# A nanobody against a Haladaptatus thioredoxin family protein

Our starting design was a nanobody that sat with its CDR3 loop along a thioredoxin family protein from an unclassified Haladaptatus. Every structure and binding outcome here was computed, and none was measured.

The target, possibly one domain of the protein: MTVTLKDFYADWCGPCKTQDPILDELEEDWGDVSFEKVNVDEEQDIANEYQVRSLPTLIIENDDGVVERFVGVTQREDIEAALEKASA

The starting nanobody, numbered sequentially rather than by an antibody scheme: EVQLVESGGGLVQAGGSLRLSCAASGSISSIVRMGWYRQAPGKQRVVVASIDSGGNTDYSNSVKGRFTISRDNAKNTVYLQMNSLKPEDTAVYYCWLADSNFTMYWGQGTQVTVSS

This is the structural model for those sequences.
Amino acid sequence: MTVTLKDFYADWCGPCKTQDPILDELEEDWGDVSFEKVNVDEEQDIANEYQVRSLPTLIIENDDGVVERFVGVTQREDIEAALEKASA
Amino acid sequence: EVQLVESGGGLVQAGGSLRLSCAASGSISSIVRMGWYRQAPGKQRVVVASIDSGGNTDYSNSVKGRFTISRDNAKNTVYLQMNSLKPEDTAVYYCWLADSNFTMYWGQGTQVTVSS
Repeated sequence: MTVTLKDFYADWCGPCKTQDPILDELEEDWGDVSFEKVNVDEEQDIANEYQVRSLPTLIIENDDGVVERFVGVTQREDIEAALEKASA
Repeated sequence: EVQLVESGGGLVQAGGSLRLSCAASGSISSIVRMGWYRQAPGKQRVVVASIDSGGNTDYSNSVKGRFTISRDNAKNTVYLQMNSLKPEDTAVYYCWLADSNFTMYWGQGTQVTVSS
């Protein structure tokens, strides 16, 4: 099961910068998960595909599709629970 | 409900100018950023310019020096003055805004066609 966390952000988004260190720590502990950053100013078509309307948005997906979506700054514990669900 | 209505598109010869307008209406909280992106036929959408509530602007390299973004905070309206137009500027131009919750809204687009 391939698990991906997509982090939708923009350079002008202050809350996105608050989210960054949380994701950096998670990436160190979750080496089997692919962490992808999607700049909505550069990749509008991807943001539309995932219907991202607010920043930051985290989307956790696996081979079966989207497992979880978080809107706004999301704490490590909630993200980890979703990563566990996606890996099961 | 927020609505964005673009206007000002059209056909123009290379070297010409157009001014795009986008008016935001509806239940609008504070707007933190407004801008424009464009999509040429067969291409991905790309950001053109944006402006924050304090008047700070950002431009893509392809339009710097030719395009000027401005806003009228009282009318919740953003403008794009497009000078020295080139055929490669041909695209559908979409306005967008982000509110204070960083929720984004997009318009339906206006066609700009620059003939050689």

Binder R33, W96, A98, F102 and M104 gathered around target W12. F102 also touched target C13, P15 and L55, while M104 reached V40, R53 and L55. The backbones of F102 and M104 hydrogen-bonded to those of target L55 and R53, respectively, and T103 between them bonded to target S54. From the framework, Y37 and R45 rested against target Q44, and V47 against target D41.

Each step altered the baseline, our best design up to that point. All replacements were in the binder.

## Around target W12 and S54

We began with R to E at position 33, W to V at 96 and M to E at 104. Predicted affinity fell sharply, and no reliable pose emerged. All three original residues had touched target W12, so shrinking one and making two acidic probably left its large ring poorly covered.

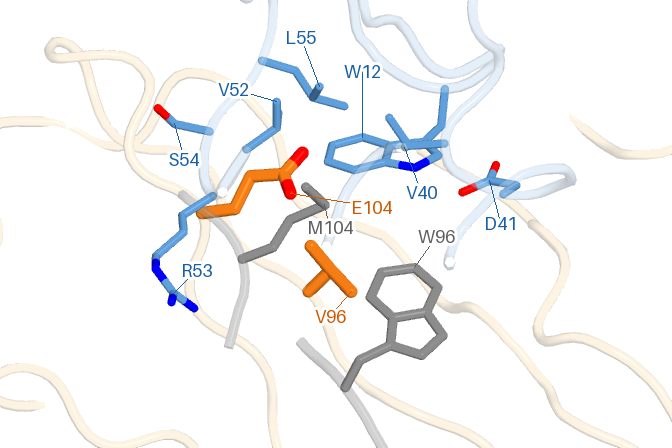
M104E and W96V near target W12 and R53, with old side chains gray, new ones orange and target residues blue. These views use one predicted model apiece and draw its polar contacts as dashes; the discussion ignores those that don't recur across predictions.

The binder with V to Q at position 32 and T to I at 103 was predicted to underperform the baseline. Position 32 had no lasting contact either way. Isoleucine, lacking a hydroxyl, lost the bond to target S54 and only grazed R53 and S54. A new bond from binder Y37 to target D41 apparently did not compensate.

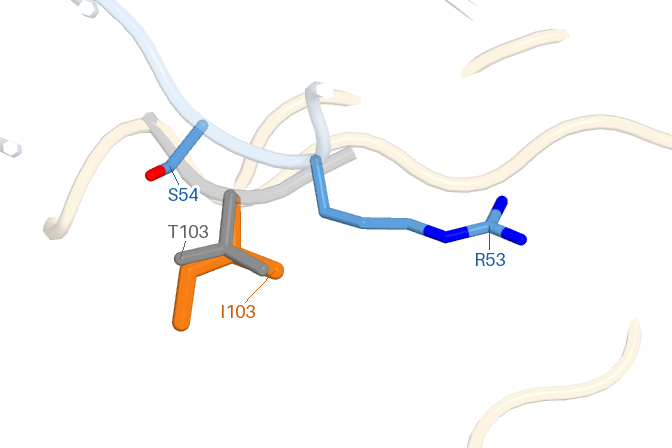
T103I beside target R53 and S54.

Following R to I at position 33, T to Y at 103 and M to Y at 104, the modelled complex was much less stable. It had no dependable pose. Two rings may have crowded the stretch along target R53 to L55, though R33's contact with W12 was also at stake.

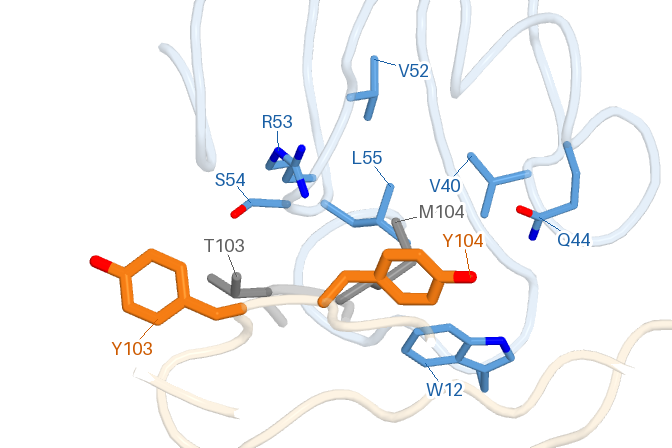
M104Y and T103Y near target R53 to L55, overlaid on the baseline pose.

Next came M to R at position 34, N to S at 101 and T to L at 103, and expected affinity fell. Position 34 stayed out of contact, and serine lost N101's faint touch on target L55. Leucine leaned on target R53 but could not bond to S54, again suggesting that 103 suited a polar side chain.

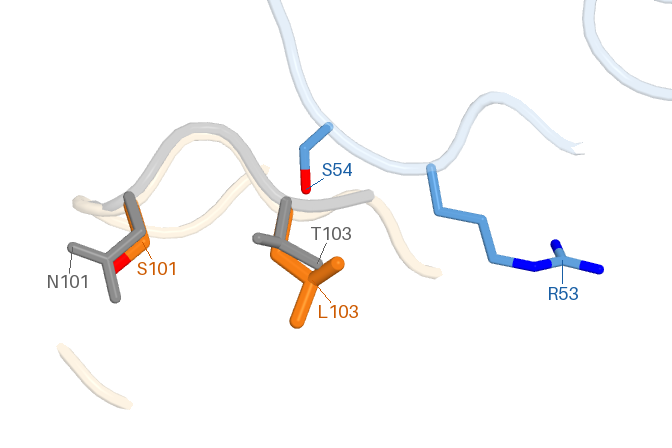
T103L and N101S with target R53 and S54.

With R to W at position 33 and A to F at 98, the binder was predicted to trail the baseline badly. No trustworthy pose appeared. Both positions had bordered target W12, where two added rings may have been too much together.

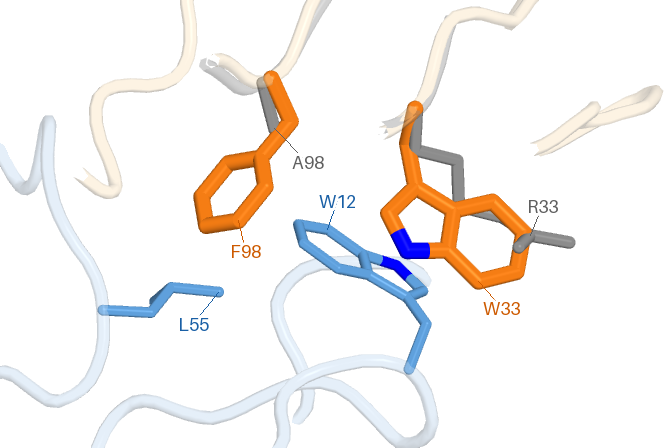
A98F and R33W near target W12 and L55, overlaid on the baseline pose.

After N to G at position 101 and T to L at 103, the computed complex was far less stable, its pose uncertain. Leucine again removed the hydroxyl that had bonded to target S54. Since the earlier L103 variant had kept a pose, glycine perhaps added harm by loosening the loop.

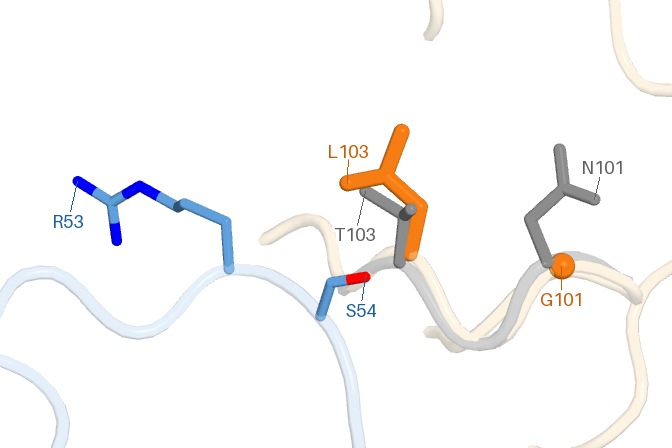
T103L and N101G beside target R53 and S54.

For W to Y at position 96, A to G at 98 and T to S at 103, predicted affinity dropped steeply. The binder could not be placed reliably. Serine kept a hydroxyl for target S54, so the smaller side chains facing W12 seemed the likelier cause.

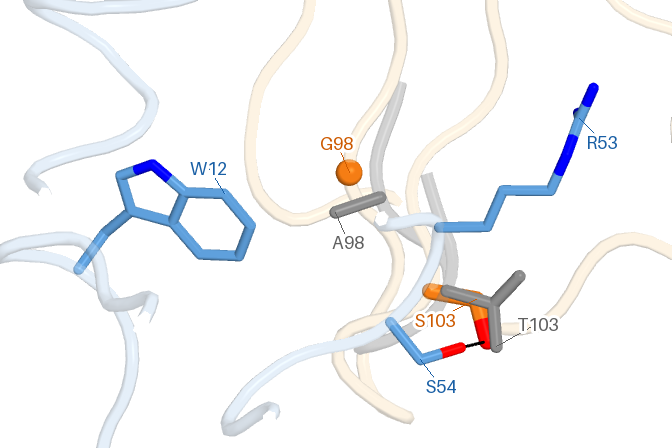
T103S and A98G with target W12, R53 and S54.

The binder with W to F at position 96, F to V at 102 and M to F at 104 was expected to bind less well. V102 kept its predecessor's partners, but F96 only brushed target W12, and F104 stopped packing against R53. Both CDR3 backbone bonds survived, and binder Y37 and V47 gained bonds to target D41. Thinner packing plausibly outweighed those gains.

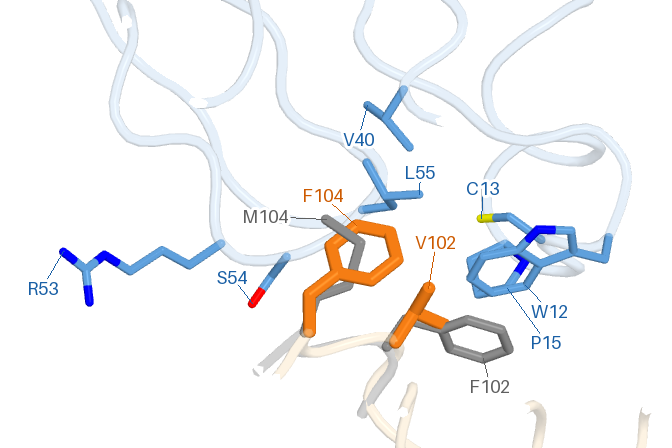
F102V and M104F among target W12, P15, R53 and L55.

Following R to D at position 33, T to G at 57 and M to R at 104, the modelled complex lost much of its stability. No convincing pose remained. T57 had made no regular contact, so suspicion fell on the acid introduced beside target W12 and the positive charge brought near R53.

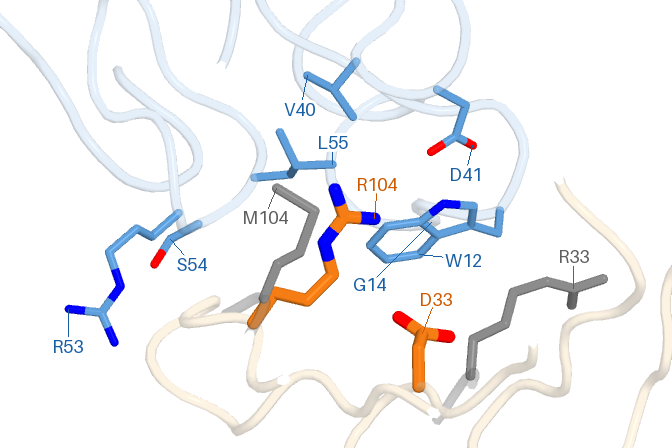
M104R and R33D near target W12, D41 and R53.

## CDR3 along target S54 and L55

We then tried F to Y at position 102 and T to D at 103. Predicted affinity rose, and this became the baseline. Y102 still packed against target W12, C13, P15 and L55 and kept the backbone bond, while D103 still bonded to S54. These unchanged contacts did not explain the gain. Aspartate may have suited the nearby positive R53, although no salt bridge was seen.

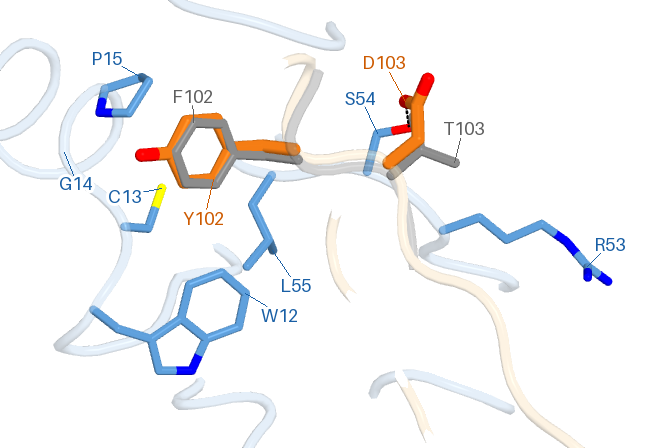
F102Y and T103D along target W12, P15, S54 and L55.

The binder with N to S at position 101 and Y to R at 102 was predicted to fall far behind this baseline. Its pose was unresolved. N101 had hardly touched target L55, whereas Y102 had covered a largely nonpolar patch, probably a poor home for a charge.

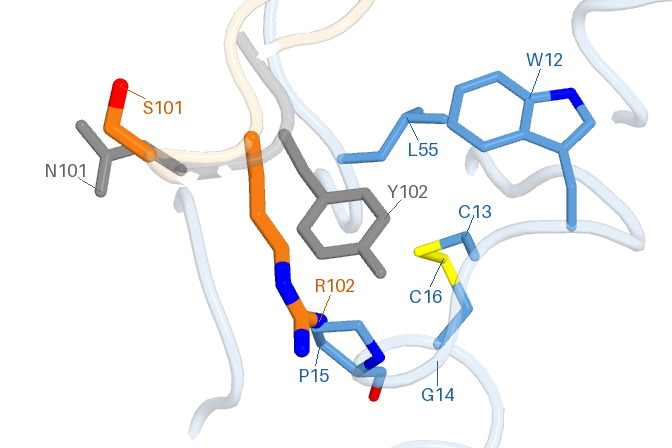
Y102R and N101S near target W12, P15 and L55, overlaid on the baseline pose.

After N to R at position 101 and Y to R at 102, the computed complex was much less stable. Again there was no credible pose. The shared R102 pointed to the loss of the ring against target P15 and L55, although it was never tested alone.

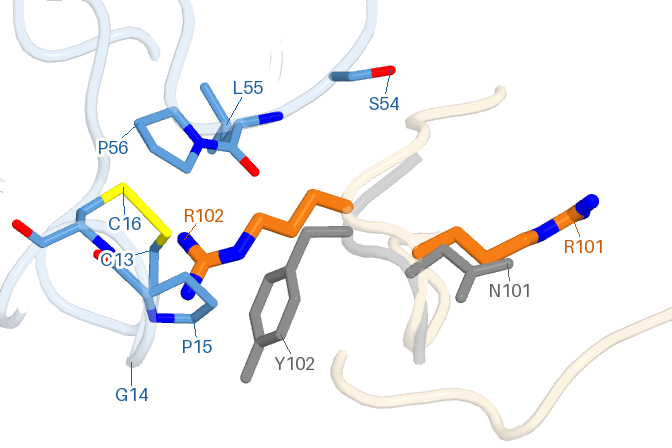
Y102R and N101R near target C13, P15 and L55, overlaid on the baseline pose.

## Between target W12 and P15

For A to Y at position 98, M to L at 104 and Y to W at 105, predicted affinity rose, and all three were carried forward. Where alanine had touched only target W12, Y98 also reached P15 and L55 and hydrogen-bonded to the L55 backbone. L104 packed only against W12 but retained the backbone bond to R53. W105 grazed R53, where tyrosine had made no consistent contact.

The pose shifted too. Binder Y102 left target W12 and C13 and picked up V71. Binder Q44 moved from target D45 to target Q44, which also gained a bond from the backbone of binder R45. Y98's wider reach was an appealing explanation, but no replacement was isolated.

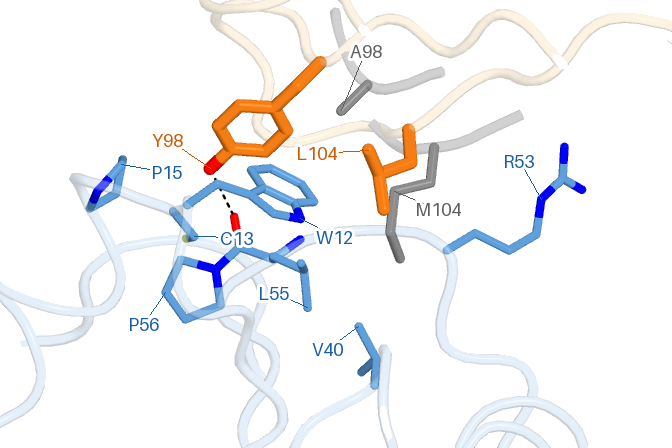
M104L and A98Y among target W12, P15, R53 and L55.

The binder with Y to V at position 98 and L to M at 104 was expected to underperform the new baseline by a wide margin. V98 touched only target W12, losing the bond to L55. The pose moved, Y102 returned to W12 and C13, and R45's bond to target Q44 vanished. Methionine packed along target V52 to L55, apparently without making up for the tyrosine.

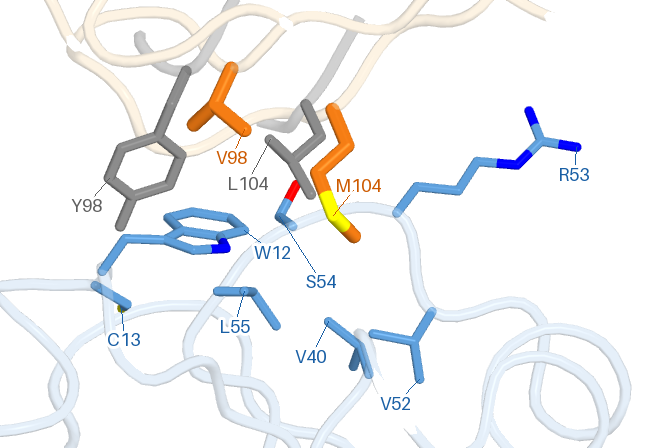
L104M and Y98V near target W12 and V52 to L55.

Following R to P at position 33, Y to E at 98 and L to Q at 104, modelled stability plunged. No pose could be trusted. All three original residues had packed against target W12, which a proline and two polar side chains probably covered poorly.

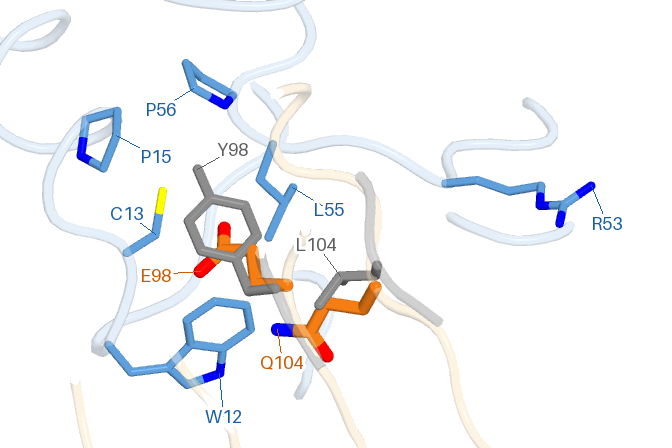
L104Q and Y98E near target W12, P15 and L55, overlaid on the baseline pose.

With Y to A at position 98, Y to F at 102 and L to M at 104, predicted affinity fell a long way. These reversions shifted the pose, leaving A98 touching only target W12 and moving F102 from V71 and G72 toward W12 and C13. M104 regained packing on R53 and L55, but framework bonds to target D41 and Q44 disappeared. W105 was still present, so it seemed unable to sustain the gain itself.

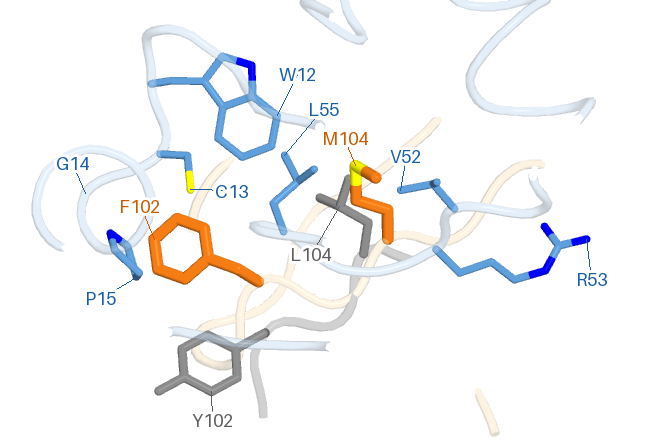
Y102F and L104M with target W12, P15, R53 and L55.

The binder with Y to F at position 102 and D to Y at 103 was predicted to lag far behind the baseline. Y103 lay against target S54 without aspartate's hydrogen bond. F102 gained a backbone bond to S54 but moved toward W12 and C13, while Y98 lost target P15 and R45 lost its bond to target Q44. Y98's contacts thus appeared to depend on its neighbours.

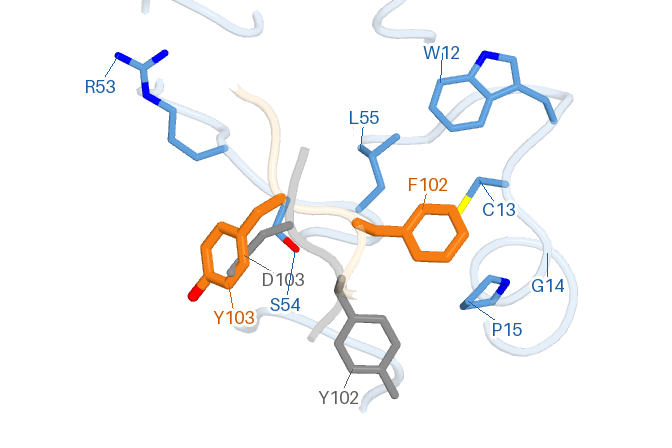
Y102F and D103Y along target W12, P15, S54 and L55.

After R to Q at position 33, Y to W at 98 and Y to F at 102, the computed complex was far less stable. It gave no reliable pose. Keeping rings at 98 and 102 did not suffice, perhaps because tryptophan could not reproduce Y98's bond to target L55, or because W12 lost R33.

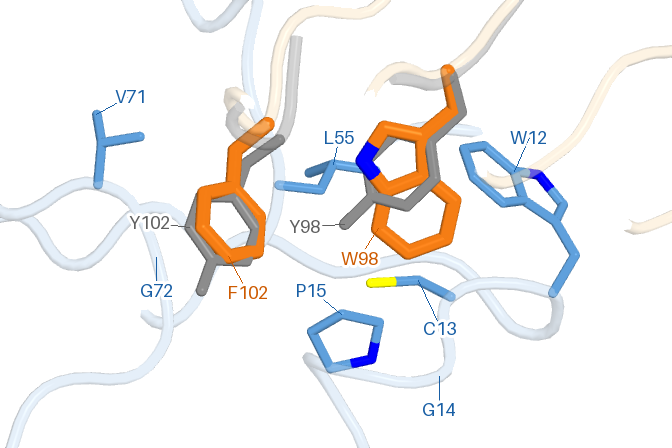
Y102F and Y98W near target W12, P15, L55 and V71, overlaid on the baseline pose.

## The whole interface

The best design carried Y98, Y102, D103, L104 and W105. It was predicted to bind far better than the start, with moderate confidence in its interface.

Its sequence: EVQLVESGGGLVQAGGSLRLSCAASGSISSIVRMGWYRQAPGKQRVVVASIDSGGNTDYSNSVKGRFTISRDNAKNTVYLQMNSLKPEDTAVYYCWLYDSNYDLWWGQGTQVTVSS

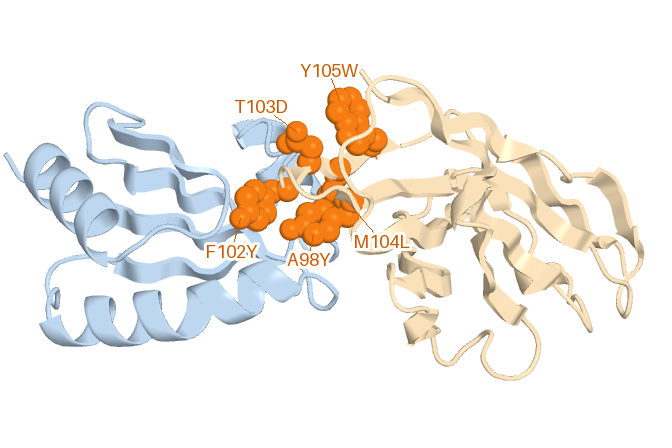
The final complex, with the target pale blue, the binder pale orange and changed side chains as orange spheres.

The predictions favored surrounding target W12 with binder R33, W96, Y98 and a flexible or branched nonpolar residue at 104, here leucine. They favored tyrosine at 98, bridging to target P15 and bonding to the L55 backbone, and another at 102 against P15, L55, V71 and G72. Position 103 did best with a short polar partner for target S54, here aspartate. Backbone bonds from 102 and 104 to target L55 and R53 underlay this arrangement, though weaker designs had them too. Framework Y37, Q44 and R45 added contacts with target D41 and Q44.

The predictions disfavored replacing R33, shrinking W96 or Y98, putting arginine at 102, placing nonpolar or bulky residues at 103, and using charged, polar or aromatic ones at 104. Because replacements always came in groups, these preferences remained inferences from combinations.